# Fitting an antibody to a charged and hydrophobic helical surface

How can an antibody cover exposed hydrocarbon without stranding the charged groups beside it? The site considered here mixes leucines and phenylalanines with glutamates and arginine, which are costly to remove from water unless they find a partner. It lies on a protein annotated as angiotensin-converting enzyme 2 from Epidendroideae, and the sequence may represent only one domain.

Target: MSESPASYIRMVQHLIEKCLLHRMNKEECIDALNKHANIKPVITSTVWGELEKENGEFFEAYERERQNQTTEAKAAEKVIEEPARNED

Starting antibody Fv: VH: QVQLVQSGAEVKKPGASVKVSCKASGYTFTLYYLHWVRQAPGQGLEWMGYIDPLNGDTKYAQNFQDRVTMTRDTSISTAYMELSRLRSDDTAVYYCARQPIFRPISNFNYWGQGTTVTVSS VL: DIVMSQSPSSLSASVGDRVTITCKSSQSILREPLGKNRLAWYQQKPGKSPKLLIYWANLLRSGVPDRFSGSGSGTDFTLTISSLQPEDFATYYCQQGYSPITFGQGTKLEIK

In silico complex, binder last:
Amino acid sequence: MSESPASYIRMVQHLIEKCLLHRMNKEECIDALNKHANIKPVITSTVWGELEKENGEFFEAYERERQNQTTEAKAAEKVIEEPARNED
Amino acid sequence: QVQLVQSGAEVKKPGASVKVSCKASGYTFTLYYLHWVRQAPGQGLEWMGYIDPLNGDTKYAQNFQDRVTMTRDTSISTAYMELSRLRSDDTAVYYCARQPIFRPISNFNYWGQGTTVTVSS
Amino acid sequence: DIVMSQSPSSLSASVGDRVTITCKSSQSILREPLGKNRLAWYQQKPGKSPKLLIYWANLLRSGVPDRFSGSGSGTDFTLTISSLQPEDFATYYCQQGYSPITFGQGTKLEIK
């Protein structure tokens, strides 16, 4: 990473977004980004917290729906290896 | 309080350019994509494109690709949309709008007040 | 481009009525693997900016009255106002979130 701290945070945000697309919870996302992208847990936790703060309604619904479903064991590797998508 | 405050109304002749500003406050400017959407009189909403204020990256709707330029100045938390080679059917209200921080939601939860641009011969 | 078709184009109704507005996309707007439809509903009053009511087809934005609800999946979506109030007379737009972003042509809801 050769960019500013803001660019790094943007990258972490986008990786968290991919984790959410694969129905991961906060702890799963922290573990996945640490293991597969070498991102310190405190950084992932902080960015997750900012996303929750700005998007409370979404995260409440997300967690409710996620509890009714099974997270795939291989989802973490998909997050890192998936090609870029148009997410706008 | 999140606010997007746009520049004032413009009257232009065909062939001219217009540059509309959108000043953001109440949030971290570089964390959220800003979009531009226009609305011709009595018509619906038309997406024009977006800018990522962090790095200046843009995406333009195909119909505007050769005439629109979106920029920003992070020091004053302000985005700009410039439309060149104006024609009468560019007469519209131009809005800036903020996308939620979680991009897959892909909607606009905050809008500027709109800027009326009138193009008349 | 994904075309969004709203119906009806205009609608007259009385206070207290149940109102239904539909929006149809030319292809599925479901976002896998999340299982959410990238659809929003907006209300717009003359001279004002659009106001977001519903996102992801059925999630109500904070501060929006609960008489508003959204439903549907894939290509067919509905906005429902369960008991129409005087302040609900406006134009309503649906919007899909894939690039390029597109809107329905609008539904004008008028007082009968």

All structures and binding outcomes here come from computational prediction rather than measurement. H: and L: mark the antibody's heavy and light chains, and residues without a prefix belong to the target. Numbering is sequential along each chain. Each mutant is built on the running best and replaces it only if predicted to bind better.

## The heavy-chain loops and the light-chain rim

Problem: H:R98, in the CDR-H3 loop, only grazes E54. What does H:R98H do?

Solution: It is predicted to be tolerated. Histidine makes no lasting contact, and there is probably little to lose in this pose.

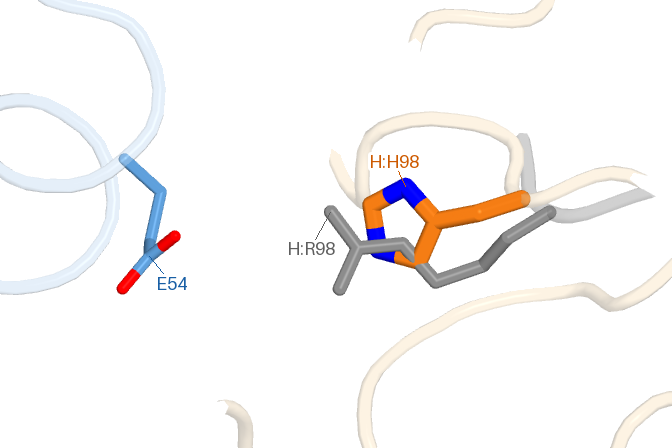
H:R98H is shown near E54, with the old side chain gray, the new one orange and the target blue. Dashes in these pictures mark polar contacts in a single prediction; the text follows the consensus of the predictions, so the two can differ.

Problem: H:L54, in CDR-H2, rests against A6 and R10. How does H:L54G fare?

Solution: The mutant is predicted to bind worse, and no reliable pose emerges. Glycine removes the side chain and loosens the backbone, either of which could be responsible.

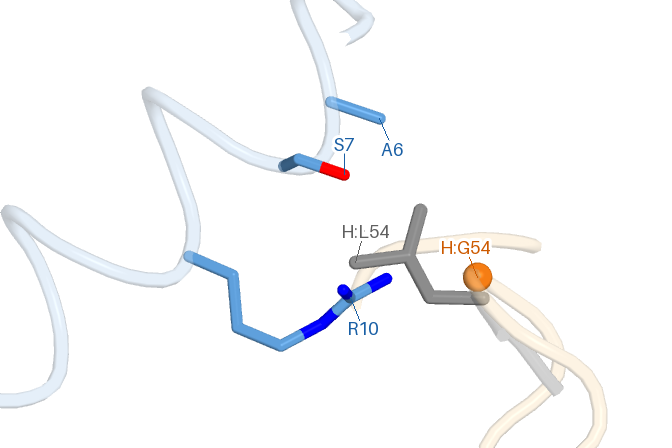
H:L54G is shown with A6, S7 and R10.

Problem: H:S106 brushes E87, L:R38 hydrogen-bonds to the E87 backbone, and the backbone of L:S62 bonds to E57. What follows from H:S106T + L:R38P + L:S62A?

Solution: Predicted affinity is about the same. Threonine and proline make no steady contact, suggesting that the links to E87 are dispensable. Alanine keeps the E57 bond, which needs no serine hydroxyl.

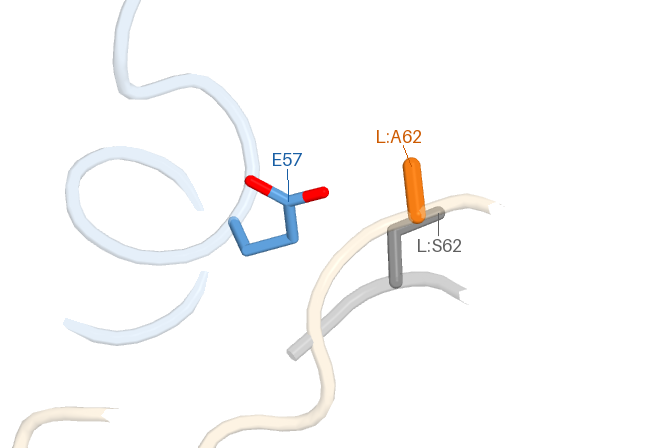
L:S62A is shown beside E57.

Problem: H:Y50 and H:P100 lightly touch D88 and N55, respectively. L:P33 lies against L21 and H22, its backbone bonded to R23. What about H:Y50A + H:P100Y + L:P33L?

Solution: The combination is predicted to impair binding. Its pose is too uncertain to interpret, though replacing two prolines may unsettle the loops.

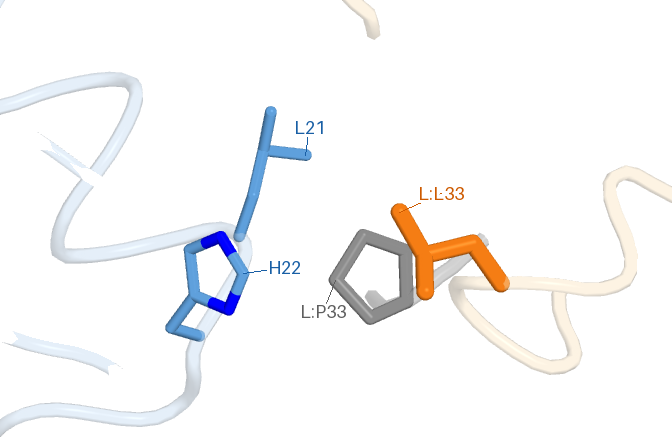
L:P33L is shown with L21 and H22.

Problem: H:S106 brushes E87, while L:R31, in CDR-L1, contacts L21 and R85. What happens with H:S106R + L:R31Y?

Solution: Predicted affinity increases greatly, and this becomes the running best. H:R106 has no steady partner, and L:Y31 only grazes L21. Relief of repulsion between L:R31 and R85 is a plausible reason, but heavy-chain contacts also shift, and neither mutation is tested alone.

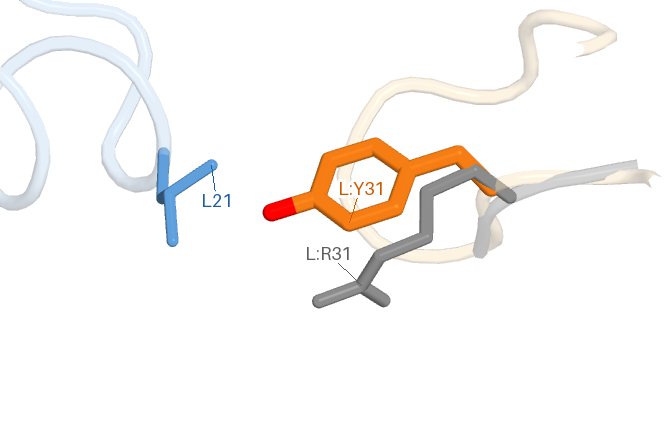
L:R31Y is shown near L21, with the old binder laid onto the new pose.

Problem: Framework residue L:Y55 lies against E57 and hydrogen-bonds to it and to the F58 backbone. L:W56, in CDR-L2, leans on F58. What does L:Y55S + L:W56I do?

Solution: Predicted affinity decreases. Serine loses the tyrosine's contacts, and isoleucine scarcely reaches F58. Shrinking both side chains probably leaves this patch poorly covered.

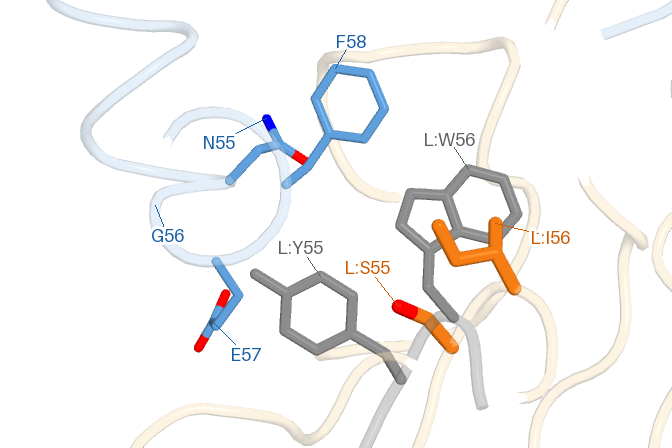
L:Y55S + L:W56I is shown with N55, G56, E57 and F58.

## CDR-H3 and neighbouring CDR-H1

Problem: H:P104, in CDR-H3, makes only glancing contact with E17. How does H:P104F fare?

Solution: It is predicted to improve binding and is carried forward. The ring packs against E17, L21 and F58, while H:F102 gains N55 and F59. The larger side chain likely fills hydrophobic space between the target's helices.

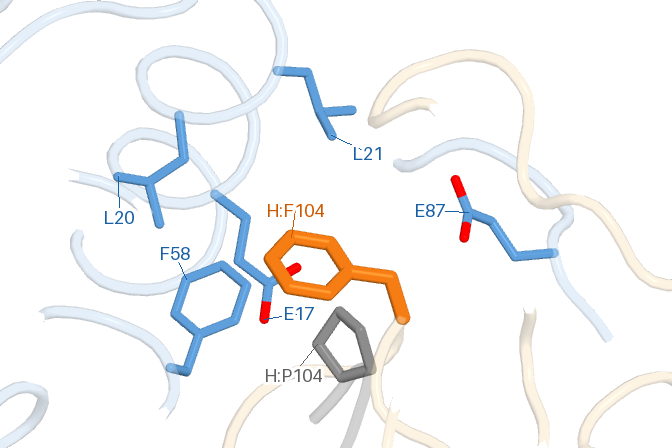
H:P104F is shown with E17, L20, L21, F58 and E87.

Problem: H:F102 now sits among E17, L20, L51, N55, F58 and F59. What is the effect of H:F102L?

Solution: This mutant is predicted to bind better and becomes the running best. Leucine keeps all those partners except L20, which H:F104 takes over, and H:R103 gains packing against E17. A smaller hydrophobic residue may let the whole loop settle more comfortably.

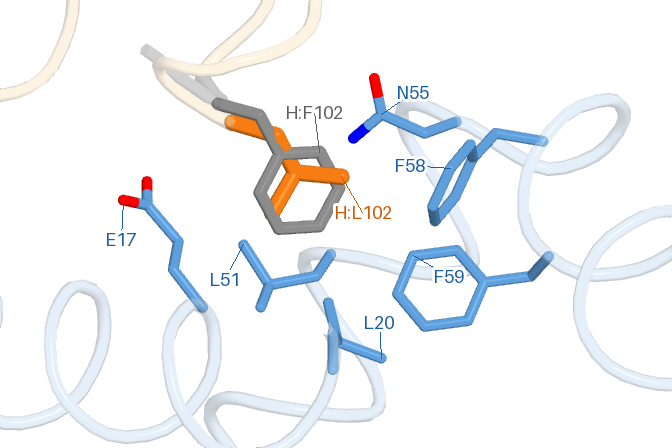
H:F102L is shown among E17, L20, L51, N55, F58 and F59.

Problem: H:Y33, in CDR-H1, now just brushes R10. What does H:Y33D do?

Solution: Predicted affinity hardly moves. Aspartate forms no steady contact, and H:R103 loses its salt bridge to E17. The contacts do not explain why that loss goes unpenalized.

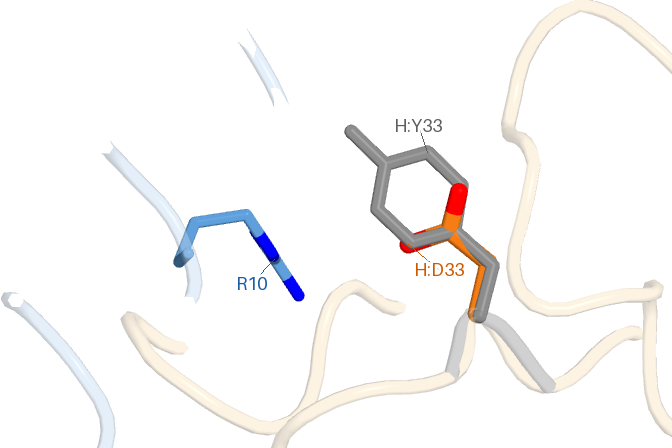
H:Y33D is shown near R10.

Problem: H:L102 contacts E17, L51, N55, F58 and F59, and the L:S62 backbone bonds to E57. What follows from H:L102R + L:S62Y?

Solution: The pair is predicted to be damaging. Arginine leaves the leucine's pocket, hydrogen-bonding to H14 and lying against the like-charged R10. Tyrosine keeps the E57 bond and adds contacts with G56 and E60. The arginine therefore seems the likelier cause, although it is not isolated.

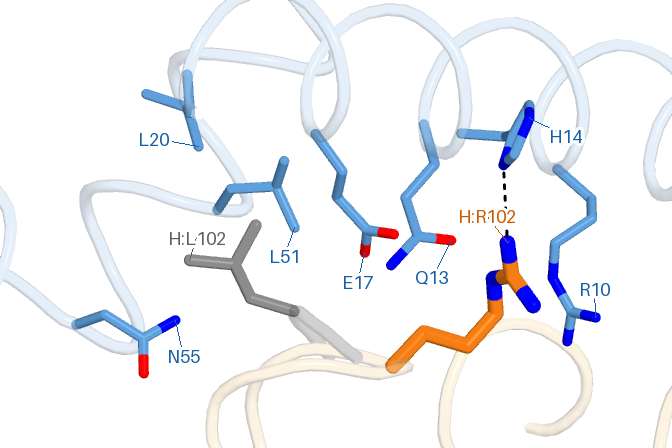
H:L102R is shown with R10, Q13, H14, E17, L20, L51 and N55.

Problem: H:L31, in CDR-H1, rests on I9. What about H:L31D?

Solution: The mutation is predicted to be tolerated. Aspartate gives up I9 and only skims R10, suggesting that this position contributes little.

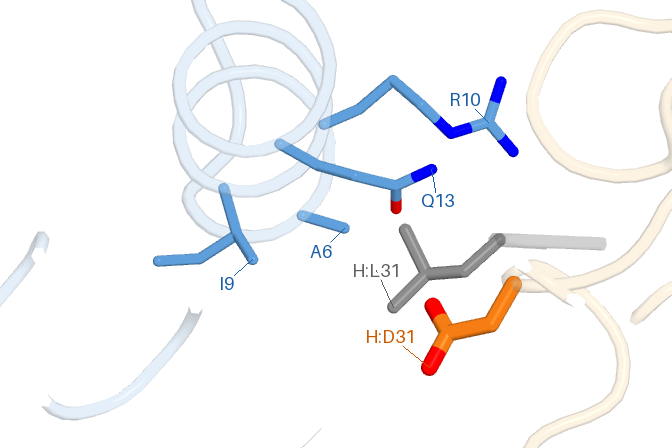
H:L31D is shown with A6, I9, R10 and Q13.

## The surface around L21, E57 and F58

Problem: H:I105 touches F58. L:L34 lies against L21, R23 and F58, with a backbone bond to R23. How does H:I105L + L:L34I fare?

Solution: Predicted binding is essentially unchanged. H:L105 reaches N55 as well as F58, whereas L:I34 retains only L21. Both remain hydrophobic, and the gains may offset the losses.

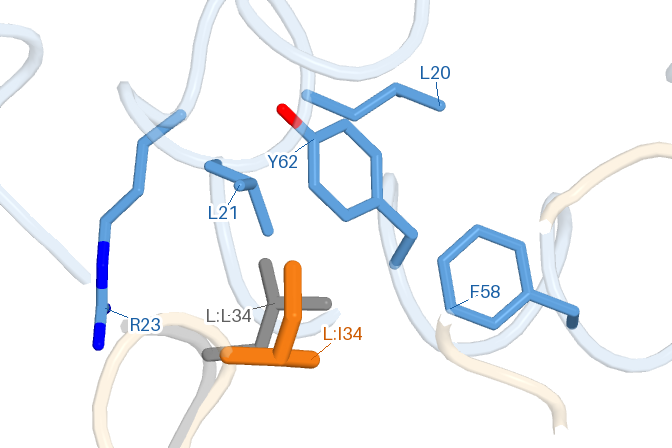
L:L34I is shown with L20, L21, R23, F58 and Y62.

Problem: L:Y55 hydrogen-bonds to E57 and the F58 backbone, while L:Y98, in CDR-L3, grazes D88. What does L:Y55R + L:Y98L do?

Solution: Predicted affinity decreases sharply. Arginine hardly reaches E57 despite its opposite charge, and leucine has no steady partner. A bulky, unpaired charge may fit poorly here, or L:Y98 may help support the loops.

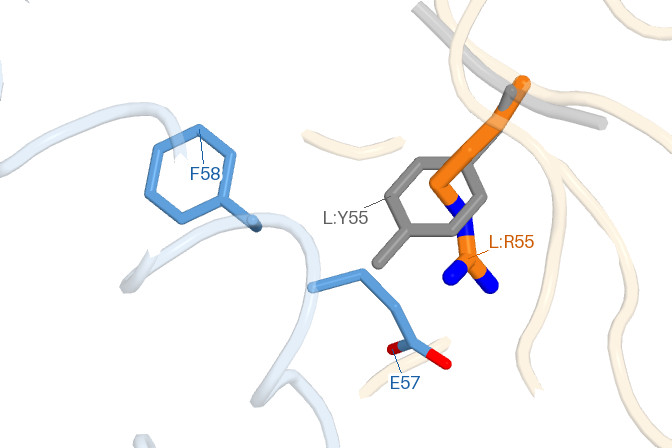
L:Y55R is shown with E57 and F58.

Problem: In CDR-L1, L:P33 rests on L21 and L:K36 forms a salt bridge with E65. What happens with L:P33I + L:K36Y?

Solution: The mutant is predicted to bind worse. Isoleucine keeps L21 and adds P83, A84 and a backbone bond to R23. Tyrosine meets F58, which L:W56 no longer covers. The added contacts may not repay the loss of the salt bridge or of proline's rigidity.

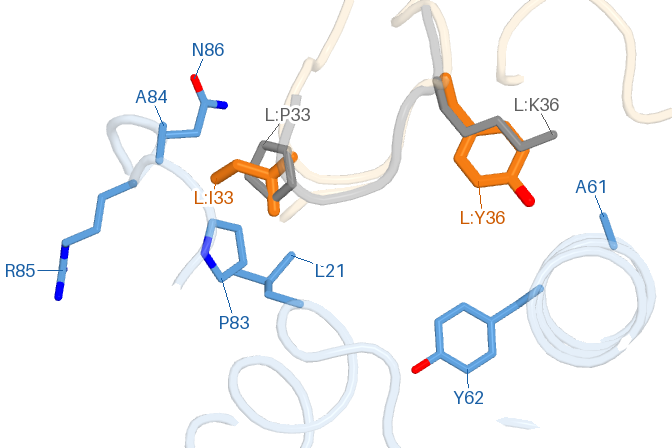
L:P33I + L:K36Y is shown with target residues including L21, A61, Y62, P83 and A84.

## The surface around Q13, L51 and E54

Problem: H:Y32 leans on E54, H:I101 contacts Q13 and L51, and L:Y55 bonds to E57 and the F58 backbone. What about H:Y32D + H:I101H + L:Y55N?

Solution: Together they are predicted to be tolerated. Histidine keeps L51, while aspartate and asparagine make no lasting contact. Losing the L:Y55 hydrogen bonds is therefore unlikely to explain the earlier mutants at that position by itself.

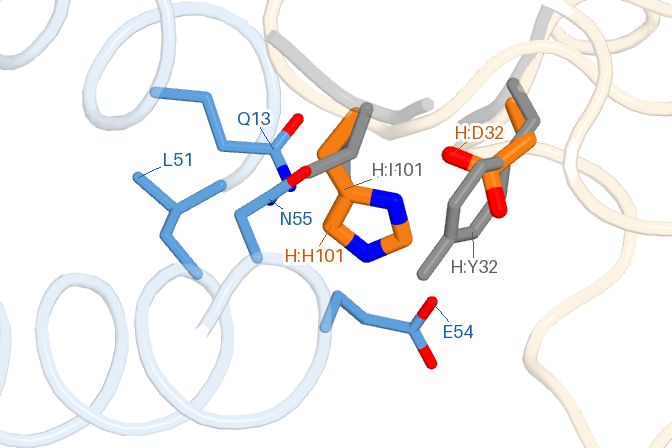
H:Y32D + H:I101H is shown with Q13, L51, E54 and N55.

Problem: H:R98 now forms a salt bridge with E54, H:I101 touches Q13 and L51, and L:L59 covers E57 and F58. How does H:R98N + H:I101Q + L:L59V fare?

Solution: Predicted affinity stays about level. Glutamine keeps the packing and hydrogen-bonds to Q13 through both side chain and backbone. Asparagine loses E54 and valine loses F58, so opposing effects may cancel.

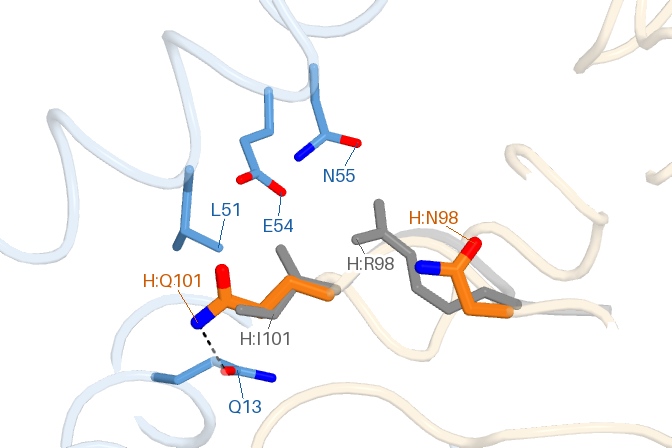
H:R98N + H:I101Q is shown with Q13, L51, E54 and N55.

Problem: H:I101 touches Q13 and L51, L:K36 pairs with E65, and L:W56 leans on F58. What follows from H:I101Q + L:K36R + L:W56M?

Solution: The combination is predicted to be advantageous and becomes the running best. Glutamine again packs and bonds to Q13, keeps L51, and adds a backbone bond to E54. Arginine preserves the salt bridge while joining methionine against F58. Adding interactions while keeping the existing partners probably helps, but no single mutation can take the credit.

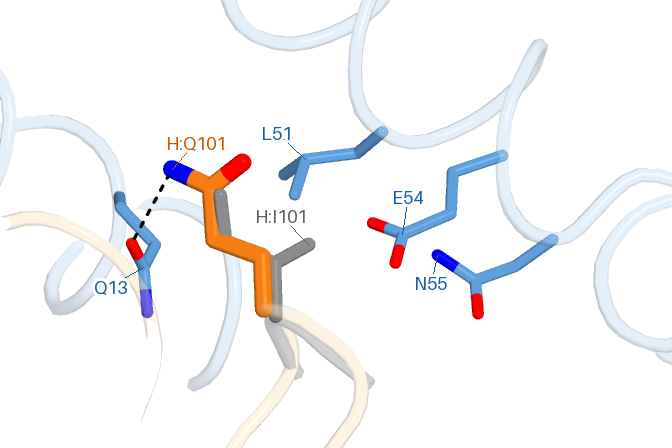
H:I101Q is shown with Q13, L51, E54 and N55.

Problem: H:Y32 lies against E54 and now hydrogen-bonds to it. What does H:Y32W do?

Solution: The mutant is predicted to bind about as well. Tryptophan keeps the packing without the hydrogen bond, and H:Q101 loses its bonds to Q13. New contacts elsewhere with A6 and N86 may compensate.

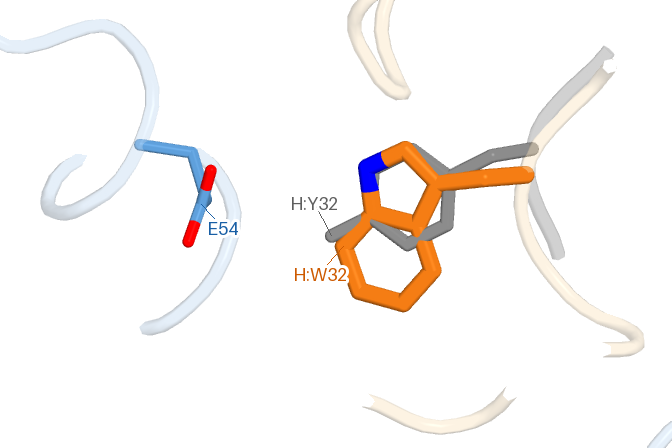
H:Y32W is shown beside E54.

## The whole interface

The highest-ranked variant carries H:I101Q + H:F102L + H:P104F + H:S106R + L:R31Y + L:K36R + L:W56M. It is predicted to bind far better than the start, with a confidently modelled interface.

Its sequence: VH: QVQLVQSGAEVKKPGASVKVSCKASGYTFTLYYLHWVRQAPGQGLEWMGYIDPLNGDTKYAQNFQDRVTMTRDTSISTAYMELSRLRSDDTAVYYCARQPQLRFIRNFNYWGQGTTVTVSS VL: DIVMSQSPSSLSASVGDRVTITCKSSQSILYEPLGRNRLAWYQQKPGKSPKLLIYMANLLRSGVPDRFSGSGSGTDFTLTISSLQPEDFATYYCQQGYSPITFGQGTKLEIK

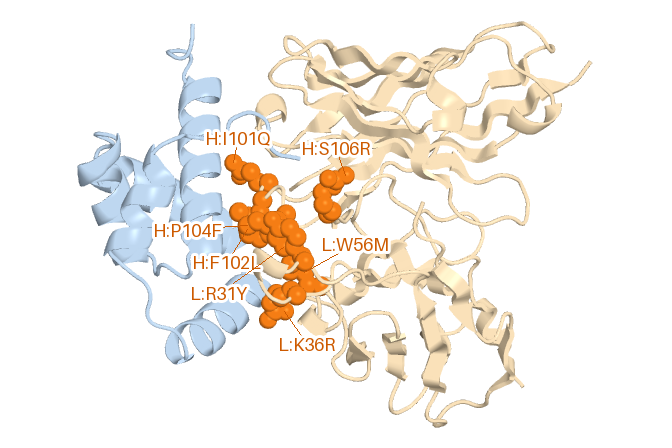
The whole complex is shown with the target pale blue, the binder pale orange and the side chains that differ from the start as orange spheres.

The predictions favor a hydrophobic CDR-H3 centre shaped to fit between the helices: leucine at H:102 against L51, F58 and F59, and phenylalanine at H:104 against L20, L21 and F58. Fit appears to matter more than bulk, since one position benefits from shrinking and the other from growing.

Around that centre, the favored design gives polar groups partners. H:D52 pairs with R10, H:R103 with E17 and L:R36 with E65, while H:Q101 hydrogen-bonds to Q13, though none of these is shown to be essential alone. Leucine at H:54 covers A6 and R10, and L:L34 and L:M56 help enclose F58. Positions H:31, H:32, H:33 and H:98 appear more forgiving.

The predictions argue against glycine at H:54. With less certainty, because the mutations come in groups, they also discourage arginine at H:102 or L:55, positive charge at L:31 near R85, shrinking L:55 and L:56 together, and replacing L:P33 while giving up the E65 salt bridge. Overall, they favor close hydrophobic packing at the centre, with nearby charges placed where they can reach an opposite charge.